Mutating a helical minibinder against a Streptomyces helix-turn-helix protein

The starting design is a minibinder of 93 residues in three helices. It lays its second and third helices against the target, a helix-turn-helix domain-containing protein from Streptomyces.

Target sequence, possibly one domain of the full protein: MAAAQTCDLPDTSTEPDADEVDFDPTLLALTVEEAARRLSVGRTTMYALIRAGAVRTVPIGRLRRVPVQALSDYLADRMQSNSQSAVA

Starting design: GEGDEESDAAKARRRALMSPREKLKQDLRFYKRQLRITEDNRRRLQRYARRVRKKARLSARARRQYREALAMNRRIARMLRRHIRMLKRKIAA

Modelled complex:
């Protein structure tokens, strides 16, 4: 009776985190200096972009890093903005 | 490669003096570099997933995060390839 009703849930619901991964794929991230080189901007401009929120960073240890995905997002936005600016 | 760090203002002034064709070629080089970076990141994600899958199982949450990262990477690469093709057509014209 009651024992049969509990058999389904343990196999599906109760195995939450036995093999959870510690690493986030976005930890493949650049130094701020390297990110600036890739965007062909100076260090001062790169920090301004970061302060403005245009390029996100994450802390890794004692350093701030630019995840490659954050750089990709910036590029996508830049490409769309260029299309609109060209119309103006 | 002299290592001289030209200011962004100086770069913008120099770019303003470039011909339209020179600007297109500069942009093309920039976006091709970005595509290589995006493709390298995809390979790193795939290698990472393969190593983890071999030694430990990814949780359902981790598998979703991996699929989302791959999907975003593919979308960005598609946008870059499209932009590069557009620039190449403009240069050829």
């Amino acid at each position: 009776m009651a024992a049969a009703q509990t058999c389904d849930l343990p196999d599906t619901s109760t195995e939450p985190d036995a093999d959870e991964v510690d690493f986030d794929p976005t930890l493949l991230a650049l130094t701020v200096e390297e990110a600036a080189r890739r965007l062909s901007v100076g260090r001062t401009t790169m920090y301004a972009l970061i302060r403005a929120g245009a390029v996100r960073t994450v802390p890794i240890g004692r350093l701030r890093r630019v995840p490659v995905q954050a750089l990709s997002d910036y590029l996508a936005d830049r490409m769309q903005s260029n299309s609109q600016s060209a119309v103006a | 490669g002299e290592g001289d760090e030209e200011s962004d203002a100086a770069k913008a002034r120099r770019r303003a003096l470039m011909s339209p064709r020179e600007k297109l070629k500069q942009d093309l080089r920039f976006y091709k570099r970005q595509l290589r970076i995006t493709e390298d990141n995809r390979r790193r994600l795939q290698r990472y997933a393969r190593r983890v899958r071999k030694k430990a199982r990814l949780s359902a949450r981790a598998r979703r995060q991996y699929r989302e990262a791959l999907a975003m990477n593919r979308r960005i690469a598609r946008m870059l390839r499209r932009h590069i093709r557009m620039l190449k057509r403009k240069i050829a014209a």

Along the binder's second helix, F30, Y31 and Q34 cover target L75, R78 and M79, while I37, N41, R44 and Y48 meet target R38, V68, L28 and F23, respectively. From the third helix, binder M72, I76, M79, L80 and H83 follow the target helix that runs through Q69, S72, A76 and M79. Binder D8, R33 and Q34 supply hydrogen bonds to the stretch from target R38 to T45.

All structures and binding effects described here come from a prediction model, and none from a laboratory measurement. Each mutant is made from, and compared with, the best design so far, called the working design. Mutations are always in the binder.

1. Q: R33, in the second helix, forms a hydrogen bond with target S40. What does reversing its charge with R33E do? A: Predicted affinity is about the same, and the working design stays. E33 makes no lasting contact with the target, which suggests that the bond to target S40 contributes little.

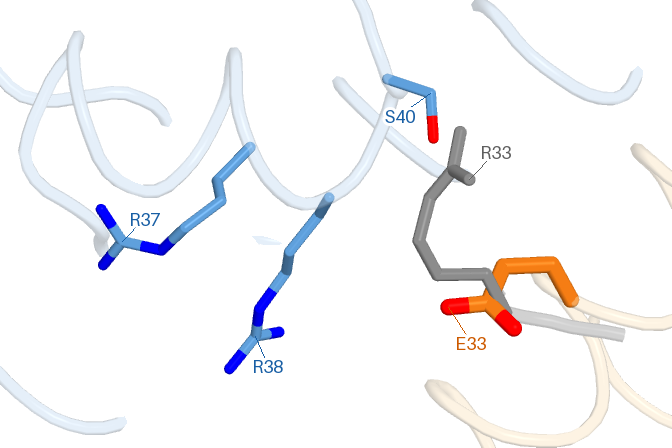
R33E beside target R37, R38 and S40, with the old side chain in gray, the new one in orange and target residues in blue. The close-ups each come from a single predicted structure, whose polar contacts are dashed; the discussion ignores those that don't recur across predictions.

2. Q: N41, further along that helix, rests against target V68. How does N41P fare? A: Computed binding goes down sharply, and the mutation is dropped. The model cannot place this binder with confidence. Proline lacks the backbone NH that a helix uses for hydrogen bonding, so it probably distorts a helix that carries much of the interface.

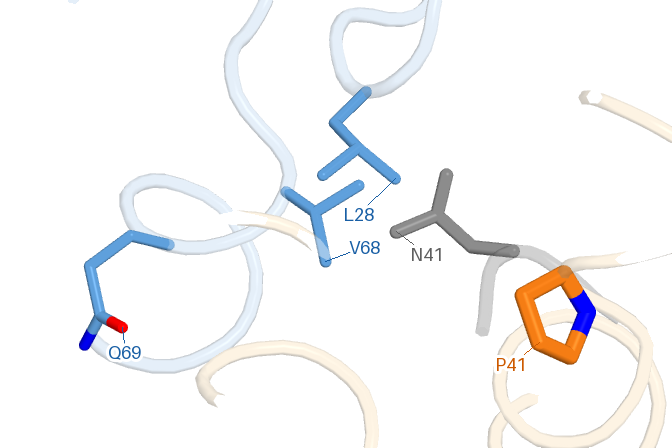
N41P with target L28, V68 and Q69.

3. Q: N41M + L80A replaces the same asparagine by target V68, along with a third-helix leucine that touches target M79. What follows? A: A large predicted loss follows, so neither mutation is kept. There is no reliable bound structure to inspect. Methionine may be too long for its site, or alanine may remove useful nonpolar contact, but the pair cannot tell us which.

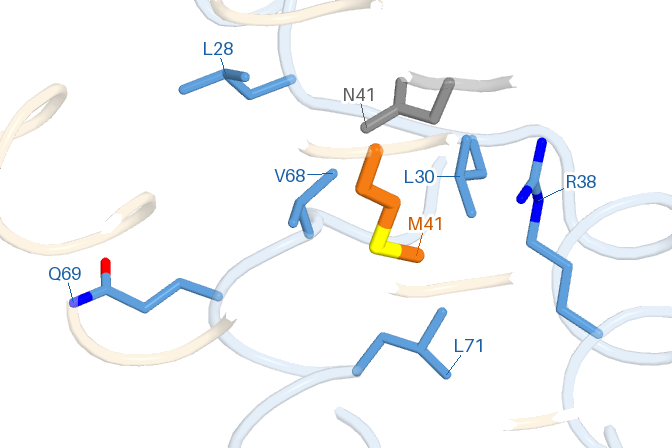
N41M among target L28, L30, R38, V68, Q69 and L71.

4. Q: In the second helix, F30 lies against target L75 and R78, and Y31 against target M79. What is the effect of F30M + Y31I? A: The mutant is far less likely to bind, by the model, and is set aside. Its position on the target is uncertain. Both replacements are hydrophobic, so the breadth of an aromatic ring may matter at one or both sites.

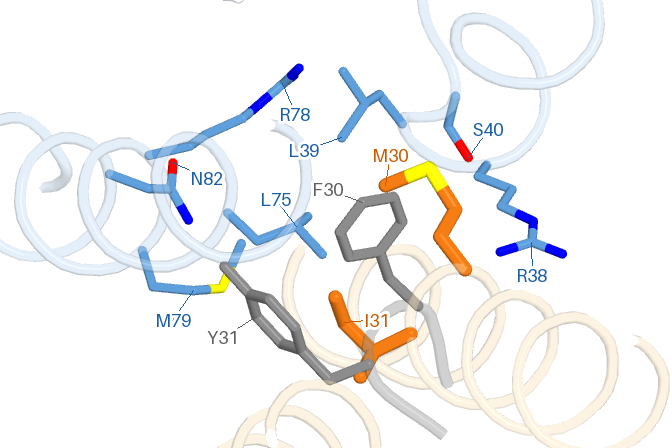
F30M and Y31I with target R38, L39, S40, L75, R78, M79 and N82.

5. Q: D8, in the first helix, hydrogen-bonds to target T45 and the backbone of target G42. Q34, in the second, bonds to the backbone of target R38 and touches target L75. What about D8N + Q34D? A: It comes out far behind in the prediction and is discarded. No dependable placement emerges. Aspartate at 34 may be too short to reach the target backbone and costly to bury beside a leucine, though neither mutation is tested alone.

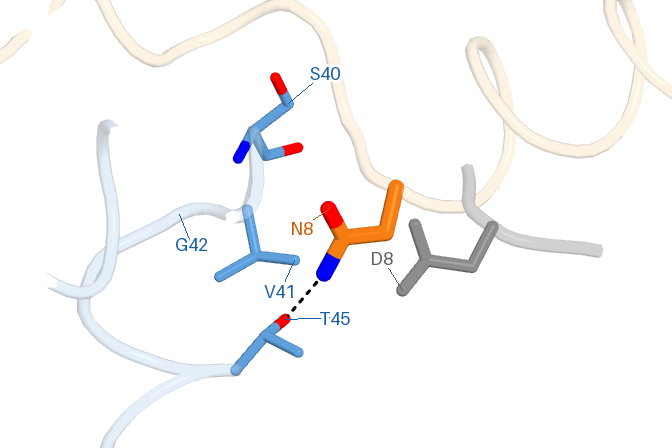
D8N near target S40, V41, G42 and T45.

6. Q: I76, in the third helix, sits against target S72. What happens with its isomer, in I76L? A: Predicted affinity is much higher, and this becomes the working design. L76 reaches target L75 as well as S72, and binder Y31 gains a hydrogen bond to target R78. Isoleucine branches right beside the backbone, at the beta carbon, and moving that branch outward probably suits the helix and lets the surfaces fit more closely.

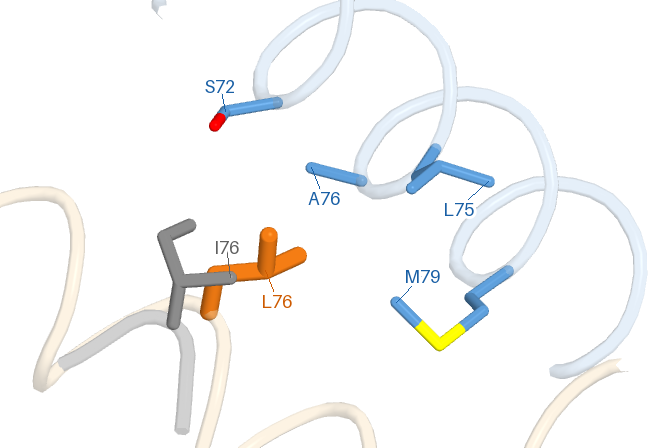
I76L facing target S72, L75, A76 and M79.

7. Q: Y48, in the second helix, covers target F23, D24 and L27 and hydrogen-bonds to the backbone of that D24. How does Y48V compare? A: Computed binding holds level, and tyrosine stays. V48 only grazes target L27, while target F23 loses contact with binder L58 and gains it with binder A62. This rearrangement may help offset the missing ring.

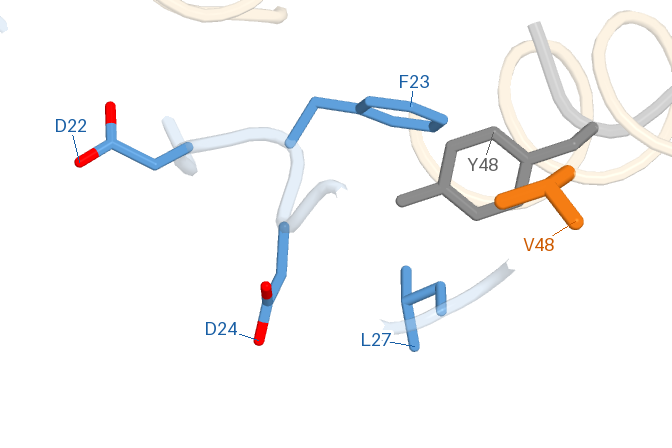
Y48V with target D22, F23, D24 and L27.

8. Q: In the third helix, R61 forms a salt bridge with target D22, whereas N73 has no regular target partner. What does R61K + N73L do? A: It gives a predicted gain, and both mutations enter the working design. K61 gives up the salt bridge, and L73 brushes target V68. Binder L45 now meets target L28, and binder M72 meets target V68. Better nonpolar packing may outweigh the lost charge pair, but neither mutation can be credited separately.

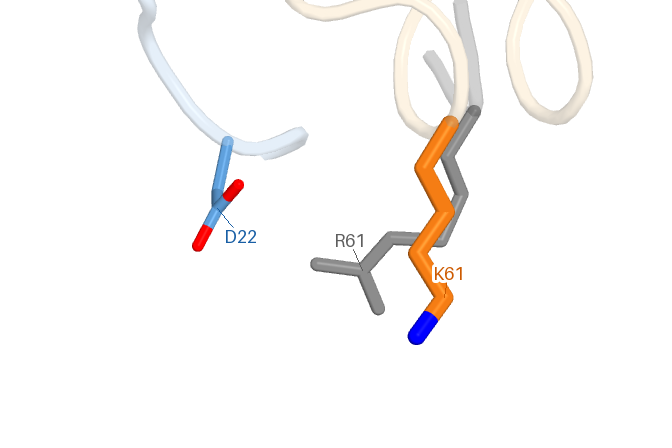
R61K beside target D22.

9. Q: E5, in the loop at the binder's N terminus, has no persistent contact with the target. Does E5D change anything? A: The prediction is essentially unchanged, so E5 remains. D5 is also unengaged, as might be expected of a similar side chain outside the interface. Binder A56 loses its contact with target D19, at no evident cost.

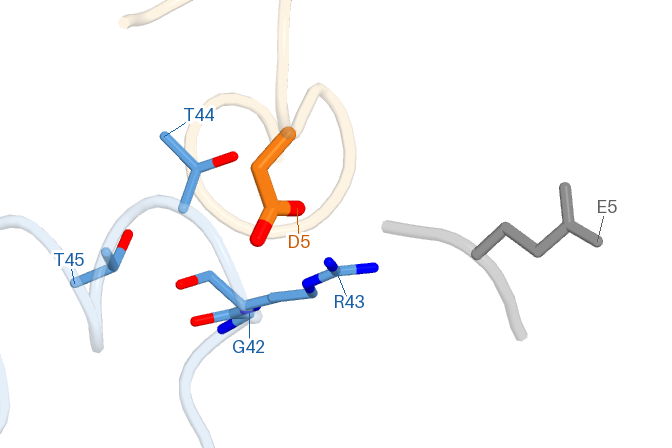
E5D near target G42, R43, T44 and T45, with the old binder laid onto the new pose.

10. Q: In the working design, N41 lightly touches target L28, R38 and V68. What comes of N41D? A: Computed binding goes up, and D41 is carried forward. It forms a salt bridge with target R38 and settles against target L28, while the contact between binder A56 and target D19 lapses. Aspartate likely helps by adding a complementary charge at nearly the same size, without the length of methionine or the backbone strain of proline.

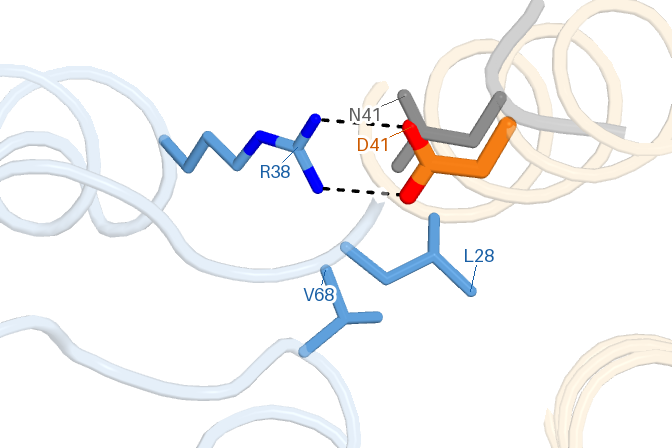
N41D with target L28, R38 and V68.

11. Q: D8 leans on target V41 and retains its hydrogen bonds to target G42 and T45. What if D8E lengthens it by one carbon? A: Predicted affinity hardly moves, and the mutation is not adopted. E8 touches target T45 but makes neither hydrogen bond, so those bonds appear dispensable.

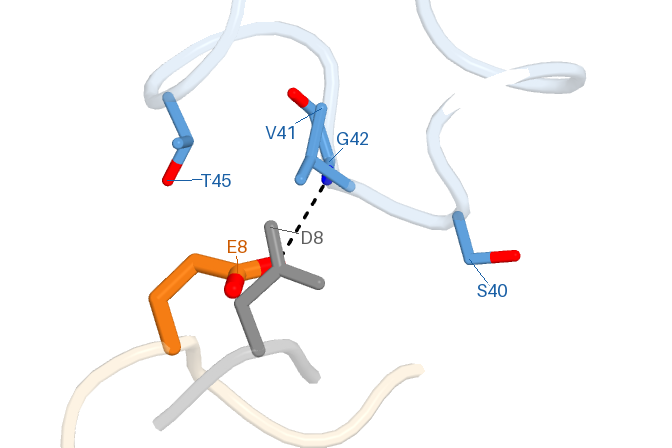
D8E alongside target S40, V41, G42 and T45.

12. Q: F30 contacts target L39, L75 and R78, while K90, late in the third helix, has no stable partner on the target. How does F30Y + K90Y do? A: It draws level in the prediction, leaving the working design as it is. Y30 stays against target L39 and hydrogen-bonds to its backbone but leaves the other two residues. Y90 just reaches target S83. The new bond may roughly balance the lost packing.

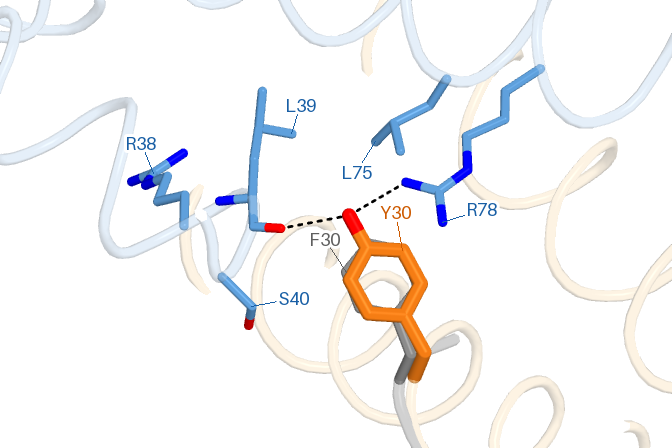
F30Y among target R38, L39, S40, L75 and R78.

13. Q: K55, ending the second helix, skims target A18. S59, in the following loop, makes a backbone-to-backbone hydrogen bond with target V21 and also bonds to target D22. What does K55L + S59M bring? A: Predicted affinity is much lower, and the pair is rejected. Neither new residue holds a contact, and the binder shifts. Binder R44 loses its bond to the backbone of target L27, and binder Y48 loses both its bond and its packing with target D24. A small polar residue at 59 may be what seats this loop, although K55L could share the blame.

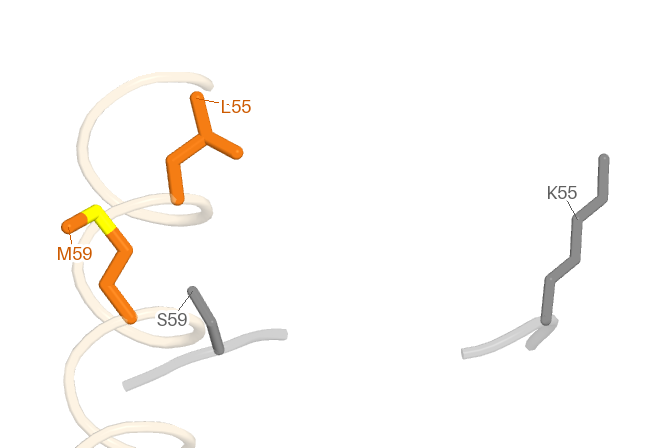
S59M and K55L, with the old binder laid onto the new pose and no target residue near enough to draw.

14. Q: L76 lies against target S72 and L75. What happens when L76Q makes it polar? A: The mutant is about as likely to bind, by the model, and leucine is retained. Q76 touches target S72 and hydrogen-bonds to it, but no longer reaches target L75. Glutamine and leucine both lack isoleucine's beta branch, so shape near the backbone may matter more here than hydrophobicity.

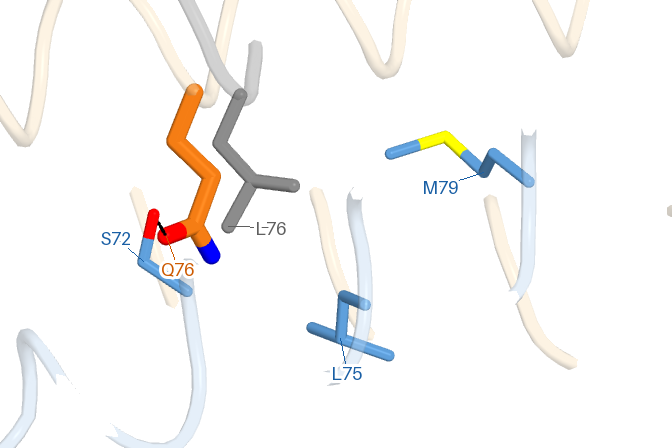
L76Q with target S72, L75 and M79.

15. Q: D8M removes the charge from the residue that meets target V41, G42 and T45. What is the result? A: There is no clear predicted gain or loss, and D8 stays. M8 keeps only a packing contact with target T45. Such tolerance points toward Q34D as the problem in mutant 5, though the evidence is indirect and the working design has since changed.

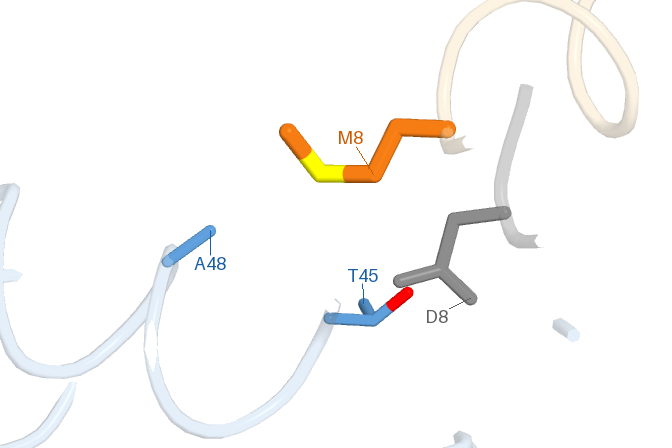
D8M near target T45 and A48, with the old binder superimposed on the new pose.

16. Q: L58, in the loop between the second and third helices, makes glancing contact with target V21. How does L58F compare? A: Computed binding stays about where it was, and so does the working design. F58 lies more fully against target V21, which gains binder V52 as a neighbor and loses binder A56. The ring seems mainly to redistribute contact.

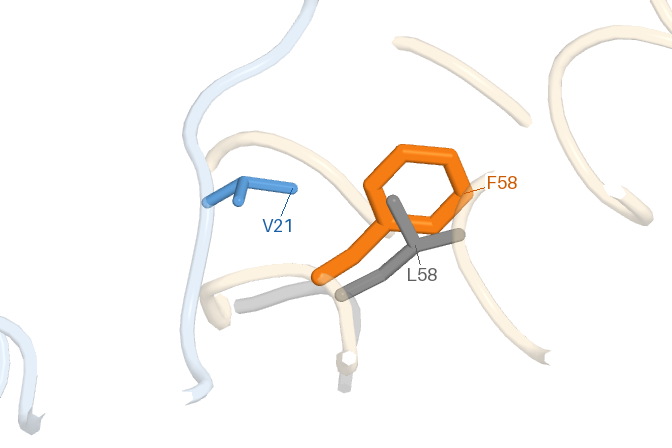
L58F beside target V21.

17. Q: G3, in the N-terminal loop, does not steadily engage the target. What does G3E do? A: It comes out neither ahead nor behind in the prediction and is not kept. E3 finds no partner either. Binder Y66 loses contact with target F23, a change that the contacts at position 3 do not explain.

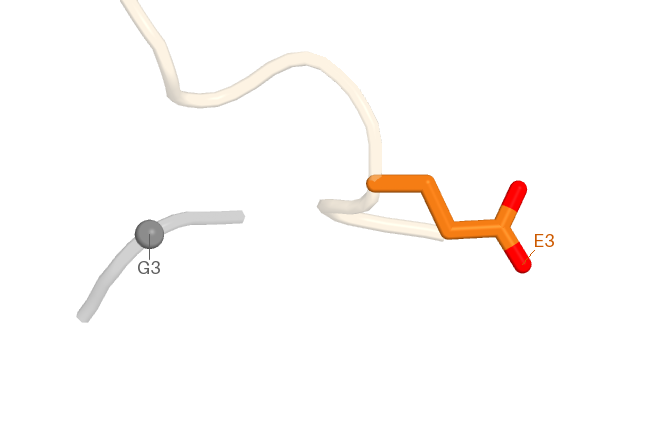
G3E, with the old binder overlaid on the new pose and no target residue close enough to show.

18. Q: Loop residue R57 pairs its backbone with those of target D19 and V21 and rests on target E20. What is the effect of R57K? A: Predicted affinity is similar, so arginine remains. K57 keeps only the backbone bond to target V21. That bond needs no particular side chain and may suffice, with binder S59, to hold the loop.

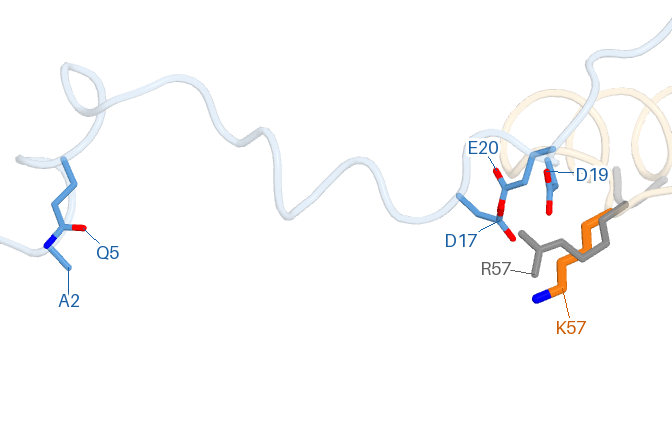
R57K with target A2, Q5, D17, D19 and E20.

19. Q: R33 now lies along target R38 and hydrogen-bonds to target S40 and the backbones of target R37 and R38. How does R33H fare? A: Computed binding is little changed, and the mutation is left out. H33 makes only faint contact with target R38. As with R33E, the arginine's bonds seem to add little, perhaps because water can satisfy the same groups.

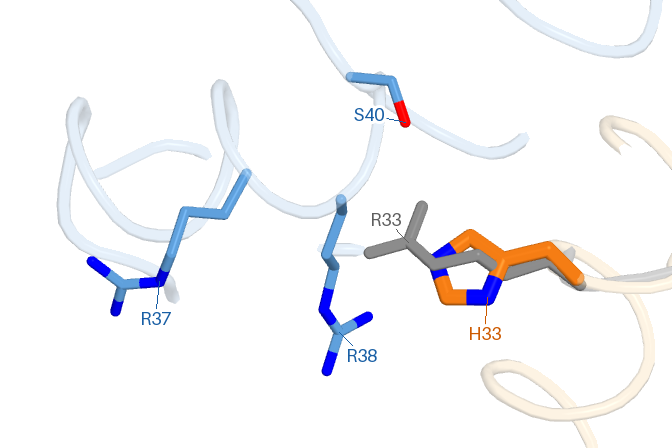
R33H beside target R37, R38 and S40.

The best design overall carries N41D + R61K + N73L + I76L. Its predicted affinity is much higher than that of the start, and its interface is modelled with confidence.

Final design: GEGDEESDAAKARRRALMSPREKLKQDLRFYKRQLRITEDDRRRLQRYARRVRKKARLSAKARRQYREALAMLRRLARMLRRHIRMLKRKIAA

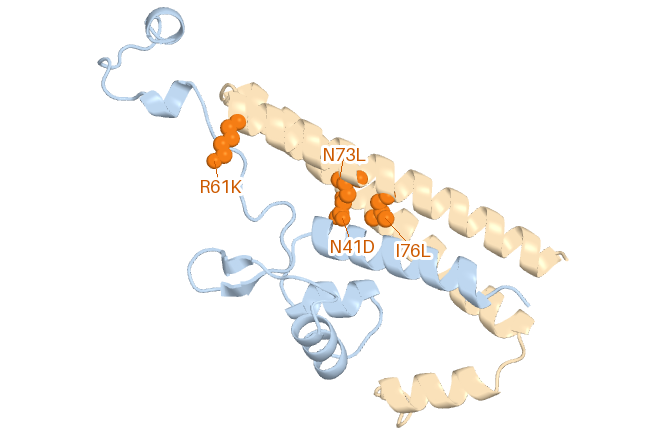
The whole final complex, with the target in pale blue, the binder in pale orange and side chains that differ from the start as orange spheres.

The predictions favor a binder that fits closely along the target helix from V68 to M79. At binder position 76 they prefer a side chain without a beta branch, leucine or glutamine, over isoleucine. At 41 they favor a short acidic residue that can pair with target R38. Binder K61 and L73 are favored as a pair. Aromatic residues at 30 and 31, glutamine at 34 and leucine at 80 are worth preserving, as are K55 and the small polar S59 beside target A18 to D22, although the evidence for all of these comes from double mutants.

The predictions disfavor proline at binder position 41, and the pairs N41M + L80A, F30M + Y31I, D8N + Q34D and K55L + S59M. Binder positions 8, 33, 48, 57 and 58 touch the target yet tolerate the replacements tried, so a contact in the model does not by itself show that a side chain is needed.